Nanobody mutations against a Ralstonia solanacearum phage tail assembly chaperone

The target is a phage tail assembly chaperone from Ralstonia solanacearum.

Target sequence: MSFKIALSETYRAPVEVTLPNEAGEAETSEFTAVFRRCTTTQLTELAEKSPRLVMAEVLAGWDGLVNGDGTAVPVTVDTRAALLEIPQALQALNQSFWTSVSTARAKN

Starting nanobody, numbered sequentially along the chain: QVQLQESGGGLVQAGGSLRLSCTASGRTSKIVFMGWFRQAPGKDREFVAAIMWSGFYSDNAGSVKGRFTISRDNAKNTVYLQMNSLKPEDTAVYYCAALRGVGIGDEEEYDYWGQGTQVTVSS

Backbone model:
């Protein structure tokens, strides 16, 4: 498979979130985030910002995020805002984003 | 332009703990990450951990996850490496480094380096 100079506008990264369930037990779930591809200049500017501000700029969507009844959570203005209000989700998204840009640049 | 000074190395028995410090001075405004690398005798220098200058992200090499924690003191321009459950194979010279980009695992990307501090773990 050939490397493409013109990369896609977005890319996918795994997200792992751990939250207490209703019984107070830690529960880990996974979904896929869709992030906007950033230039090196944009990344250094984002590195000065809080996780909330970074996600407001780079989080384009997701796959595999479900409600308690197993139905998919659609990507909307309201669901995106609600997701970012969950502290553990915001932190997991921030971790996923910076891992995606930081470790991938070290490939040989 | 940027000077990095490590401290806190020394001799410790296996199972023990040490905390390394690295203080940055000079023109630090463009630093994105501070990181730690280590080099044992006869081996290549290897990534240990890095923390975003803002403090909102860090990562560790797999070999030290769960034992080493990197942190930053906002007031002191200083990063720390807390090393717990030390093993003889952790014996190395530990180097602090500063990165203006985001490739934290690649030592060739780092712009500034400290002189190193020796950590020796006896069995």
């Amino acid at each position: 498979m050939s490397f493409k100079i013109a990369l896609s506008e977005t890319y996918r990264a795994p997200v792992e979130v751990t939250l207490p369930n209703e019984a107070g037990e830690a529960e880990t779930s996974e979904f896929t985030a869709v992030f906007r591809r950033c230039t090196t200049t944009q990344l250094t500017e984002l590195a000065e910002k809080s996780p909330r501000l970074v996600m407001a700029e780079v989080l384009a969507g997701w796959d595999g995020l479900v409600n308690g009844d197993g139905t998919a959570v659609p990507v909307t203005v309201d669901t995106r805002a609600a997701l970012l209000e969950i502290p553990q989700a915001l932190q997991a998204l921030n971790q996923s984003f910076w891992t995606s840009v930081s470790t991938a640049r070290a490939k040989n | 332009q940027v000077q990095l000074q490590e401290s806190g190395g020394g001799l410790v028995q296996a199972g023990g703990s040490l905390r390394l410090s690295c203080t940055a001075s000079g023109r630090t405004s463009k630093i994105v990450f501070m990181g730690w690398f280590r080099q044992a005798p006869g081996k290549d220098r290897e990534f240990v951990a890095a923390i975003m200058w803002s403090g909102f992200y860090s990562d560790n090499a797999g070999s030290v996850k769960g034992r080493f924690t990197i942190s930053r003191d906002n007031a002191k321009n200083t990063v720390y490496l807390q090393m717990n459950s030390l093993k003889p194979e952790d014996t190395a010279v530990y180097y602090c480094a500063a990165l203006r980009g985001v490739g934290i695992g690649d030592e060739e990307e780092y712009d500034y380096w400290g002189q190193g501090t020796q950590v020796t773990v006896s069995s």

Every structure and binding outcome here comes from prediction, not measurement.

The first variant carries Y57D in the binder's CDR2. Y57 lies against target Q95, W98 and T99 and hydrogen bonds to T99. The model says Y57D greatly weakens the interface, so the starting design remains the running best. No reliable bound pose emerges. A short, charged aspartate probably cannot cover the stretch of helix that the aromatic ring covers.

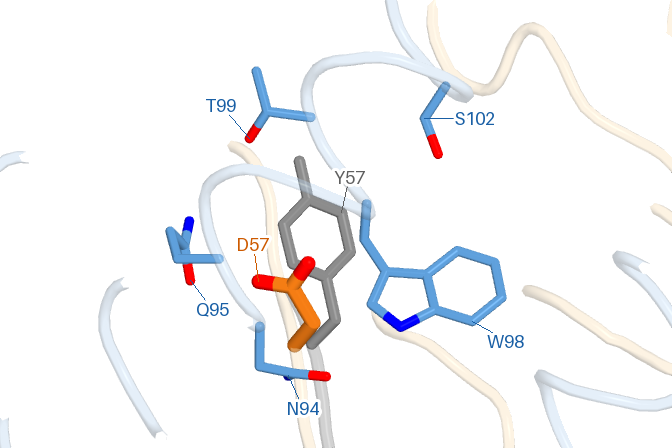
Y57D overlaid on the earlier pose, with the old side chain gray, the new one orange and target residues including Q95, W98 and T99 blue. In every panel, a dashed line is a polar contact in that particular model; the discussion ignores those that don't recur across predictions.

V102H changes a CDR3 valine that touches target L43 and hydrogen bonds through its backbone to target S102. Given V102H, the model expects sharply diminished binding. It cannot place this binder with confidence, perhaps because histidine is too large and polar for the space beside the leucine.

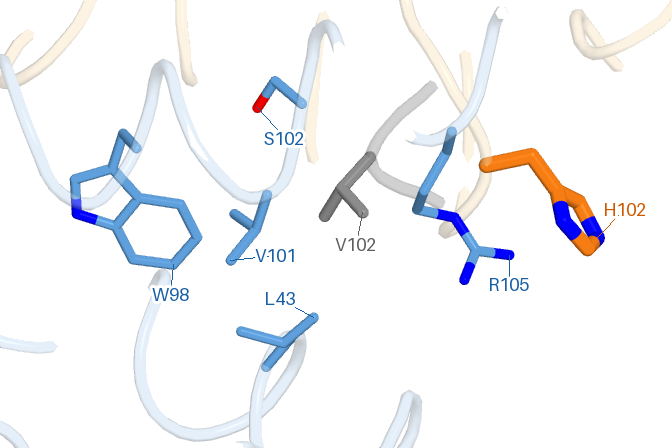
V102H overlaid on the earlier pose, near target L43, W98 and S102.

G105D adds an acidic side chain in CDR3, where the glycine has no consistent contact with the target. For the binder carrying G105D, predicted association is favored over the running best. Binder D105 rests against target T103 and forms a salt bridge with target R105, while binder I104 also gains contact with T103. The carboxylate plausibly helps by complementing this polar, positively charged target loop. G105D is carried forward.

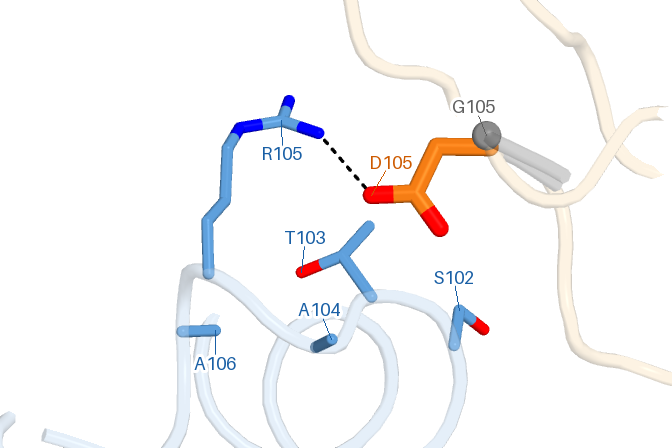
G105D with target T103, A104 and R105.

Y57A cuts the CDR2 tyrosine back to a methyl group. In the running best, Y57 covers target Q95, W98 and T99 and hydrogen bonds to both the side chain and the backbone of T99. The modelled interface is far weaker. The variant has no dependable pose, likely because alanine supplies neither the ring's surface nor its hydroxyl.

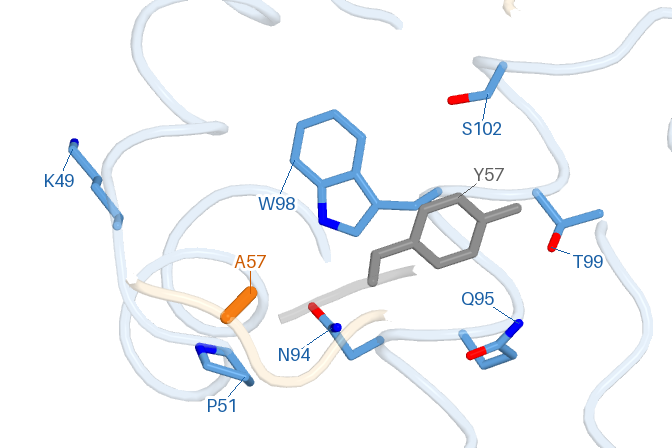
Y57A overlaid on the earlier pose, near target Q95, W98 and T99.

The next variant pairs Y57I with G103R, replacing the tyrosine on the target helix and a CDR3 glycine that only grazes target S102. Expected binding is greatly diminished, and the model settles on no clear pose. Isoleucine is hydrophobic but lacks a flat ring and a hydroxyl, and arginine may be unwelcome near target R105. The two effects cannot be separated.

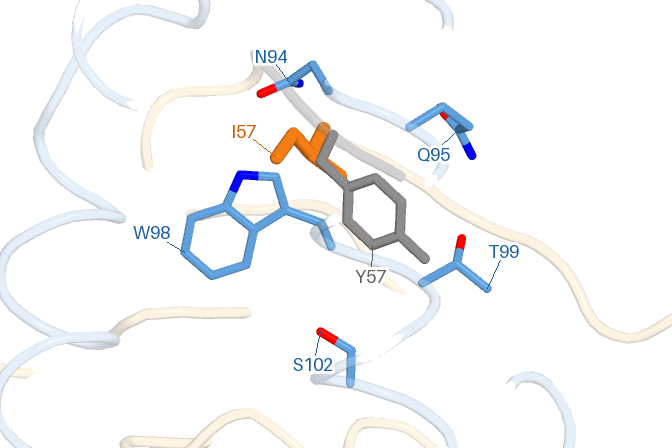
Y57I overlaid on the earlier pose, near target Q95, W98 and T99.

F33Y adds a hydroxyl to a CDR1 phenylalanine that lightly brushes target S102. Predicted association is disfavored relative to the running best. Binder Y33 hydrogen bonds to target S102, and binder D105 gains contact with target A104, so the contacts do not explain the loss. The hydroxyl may cost more to bury than its hydrogen bond returns.

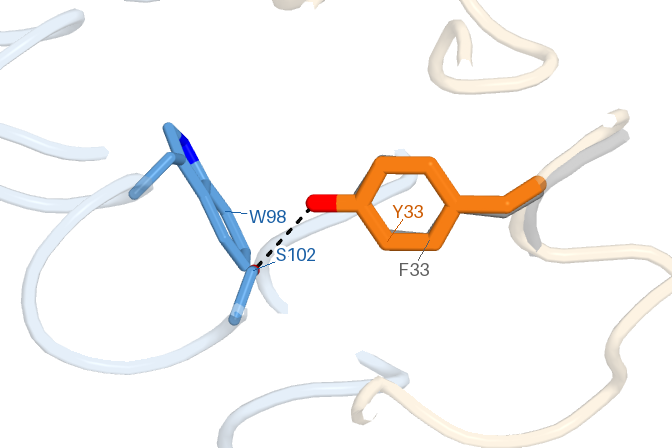
F33Y with target W98 and S102.

Y57S and V102L come together, changing the tyrosine over target Q95, W98 and T99 and the valine beside target L43. The model says the pair severely weakens the interface, and it offers no trustworthy pose. Loss of the ring is a likely cause, given the earlier mutations at binder position 57. Whether leucine alone would be tolerated at 102 is unknown.

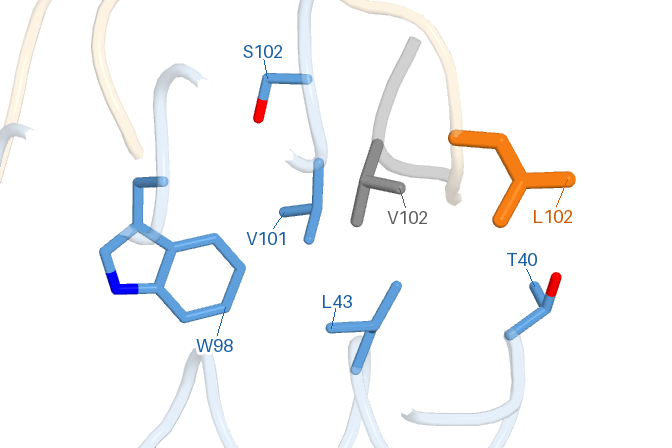
V102L overlaid on the earlier pose, near target L43, V101 and S102.

F56L with Y57S replaces two neighboring CDR2 rings. F56 sits against target S50 and P51 and hydrogen bonds through its backbone to target N94, while Y57 covers the helix around target W98. Given both mutations, the model expects much poorer binding. The binder's placement is uncertain. Removing both rings probably takes away much of the loop's contact surface, though the share due to each is unresolved.

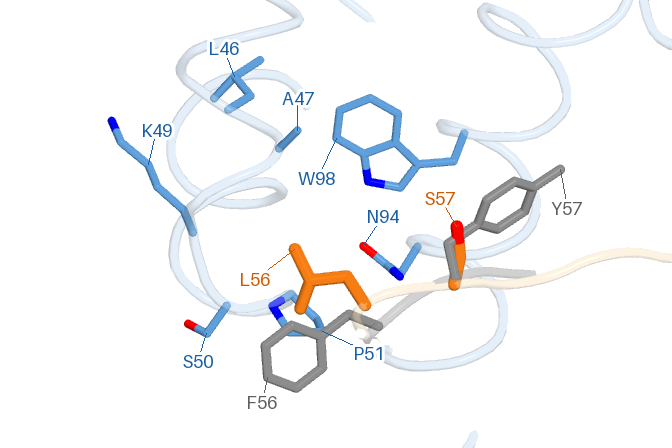
F56L and Y57S overlaid on the earlier pose, near target S50, P51, N94 and W98.

F56Y with G103I changes the phenylalanine at target S50 and P51 and the glycine that skims target S102. For this binder, predicted association is favored over the running best. Y56 keeps the phenylalanine's contacts, including the backbone bond to target N94, and also reaches target K49. Binder I103 settles against target S102 and A104. Tyrosine may suit the polar target loop while preserving the ring, and isoleucine may fill space that glycine leaves open. Neither can be credited alone, and both are carried forward with G105D.

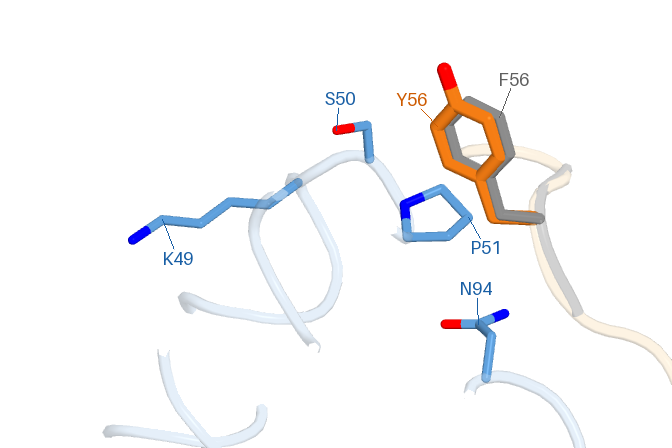
F56Y with target K49, S50, P51 and N94.

Y57D with I103V alters the tyrosine bonded to target T99 and shortens the new isoleucine at target S102 and A104. The modelled interface is much weaker, with no convincing pose. Y57D alone causes a similar loss in the starting design, so it probably accounts for this one, and little can be learned about valine at binder position 103.

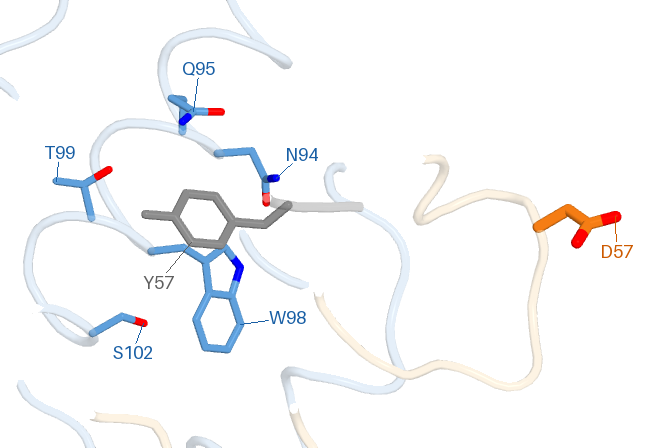
Y57D overlaid on the earlier pose, near target Q95, W98 and T99.

Y57Q puts a neutral amide in place of the ring that spans target Q95, W98 and T99. Expected binding falls steeply, and the model cannot position the variant reliably. Glutamine can form hydrogen bonds, so the result suggests that polarity without a broad, rigid surface is not enough here.

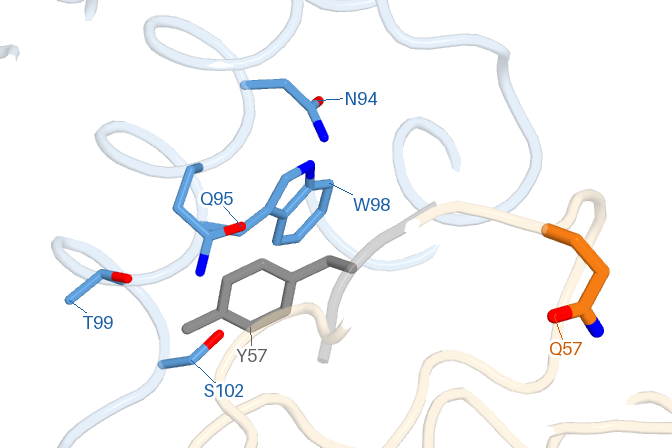
Y57Q overlaid on the earlier pose, near target Q95, W98 and T99.

F33L swaps the CDR1 ring, which has only marginal contact with target S102, for a smaller branched side chain. Predicted association is strongly disfavored relative to the running best. No well-defined pose remains, a loss that so faint a contact does not explain. Together with F33Y, this suggests that phenylalanine fits closely within the nanobody and may support its binding loops.

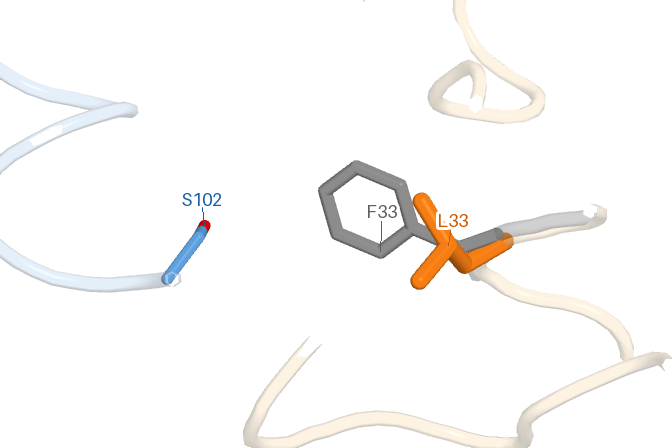
F33L overlaid on the earlier pose, near target S102.

S54V replaces a CDR2 serine that hydrogen bonds to the backbone of target A47. The model says S54V leaves the interface about as strong as before. V54 touches target E48 and binder G55 forms a backbone-to-backbone hydrogen bond with A47, while binder Y56 loses contact with target K49. The gains and losses appear to cancel, and the running best keeps S54.

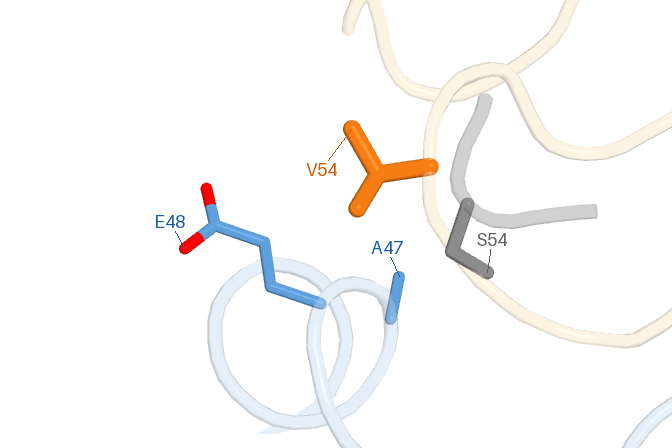
S54V with target A47 and E48.

D59L removes a charge from CDR2, where the aspartate just reaches target T103. Given D59L, the model expects improved binding. L59 makes only light contact with target Q95, T99 and T103, so no firm new interaction explains the gain. Leucine may simply be easier than a carboxylate to shield from water at the edge of the interface. D59L joins the running best.

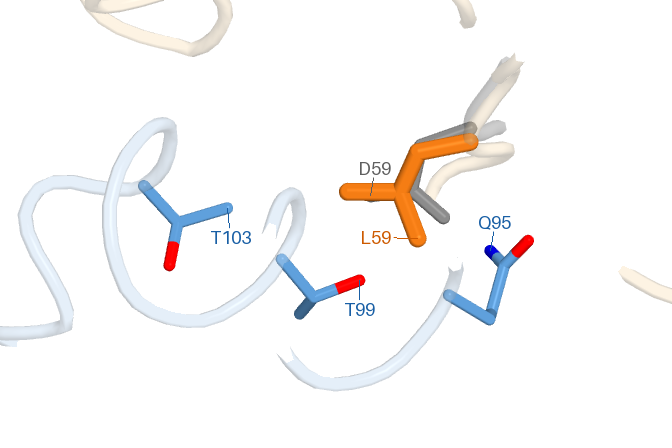
D59L with target Q95, T99 and T103.

Y57Q is now made in the design containing L59, where Y57 still covers target Q95, W98 and T99 and hydrogen bonds to T99. Predicted association is heavily disfavored relative to the running best. This time there is a pose to inspect, in which Q57 touches target N94 and W98 and hydrogen bonds to Q95. Binder Y56 gains target E48, and binder L59 gains target W98 and T99. However, the tyrosine's bonds to T99 are gone, as are the backbone bonds from binder Y56 to N94 and binder S58 to Q95. The tyrosine therefore seems to hold its neighbors in register along the helix as well as making its own contacts.

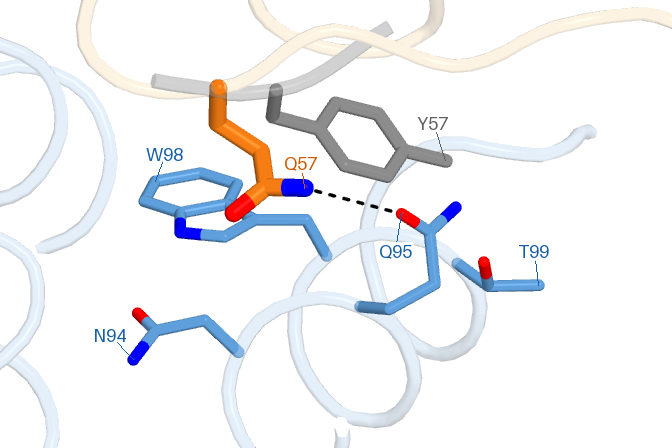
Y57Q with target N94, Q95, W98 and T99.

I104H changes a CDR3 isoleucine that lies against target S102 and shares a backbone-to-backbone hydrogen bond with it. The model says I104H greatly weakens the interface. H104 still touches S102, but the backbone bond is lost. Binder V102 also loses its bond to S102, binder I103 its contact with S102, and binder S54 its bond to target A47. New contacts from binder V102 to target V101 and binder D105 to target S102 do not compensate. Histidine probably shifts CDR3 out of the shape that backbone pairing requires.

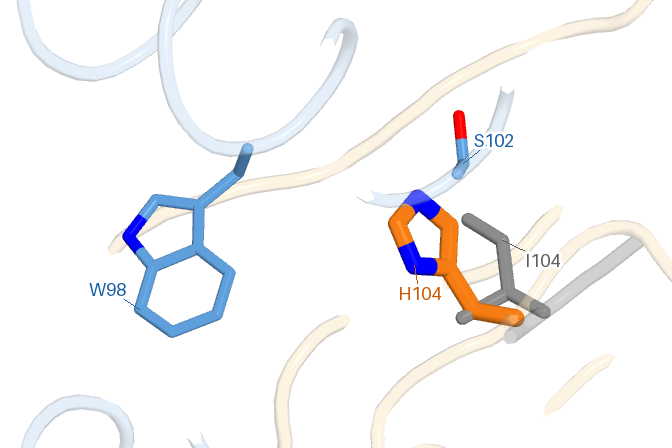
I104H with target W98 and S102.

The best design overall carries F56Y, D59L, G103I and G105D, and its predicted binding is far better than that of the starting nanobody.

Final sequence: QVQLQESGGGLVQAGGSLRLSCTASGRTSKIVFMGWFRQAPGKDREFVAAIMWSGYYSLNAGSVKGRFTISRDNAKNTVYLQMNSLKPEDTAVYYCAALRGVIIDDEEEYDYWGQGTQVTVSS

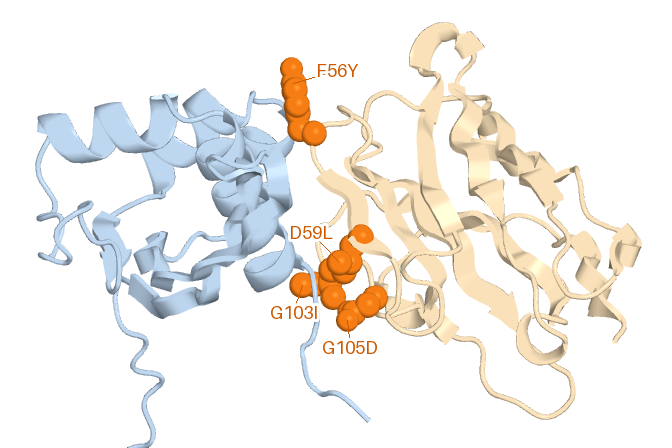
The whole final complex, with the target pale blue, the binder pale orange and the side chains that differ from the start as orange spheres.

Against this target, the predictions favor a pair of aromatic residues in CDR2. Binder Y57 has the strongest support, with its ring on target Q95, W98 and T99 and its hydrogen bonds to T99. Every variant that replaces it fares far worse. Binder position 56 sets a ring against the target loop from K49 to P51, and the backbone at 56 and 58 bonds to target N94 and Q95. Leucine is preferred to aspartate at 59, and 54 accepts serine or valine. Binder V32 on target T44 and binder M52 on target A47 and W98 add hydrophobic contact, though neither is varied.

In CDR3, the predictions favor aliphatic side chains at binder positions 102 to 104, with the backbones of V102 and I104 bonded to target S102. The support for I103 is shared with Y56. Aspartate is favored over glycine at binder 105, although its salt bridge to target R105 does not persist in the final complex, where it touches target T103 and bonds to the backbone of target A104. The changes to avoid are replacing Y57, putting histidine at 102 or 104, and exchanging F33 for tyrosine or leucine, even though F33 hardly meets the target.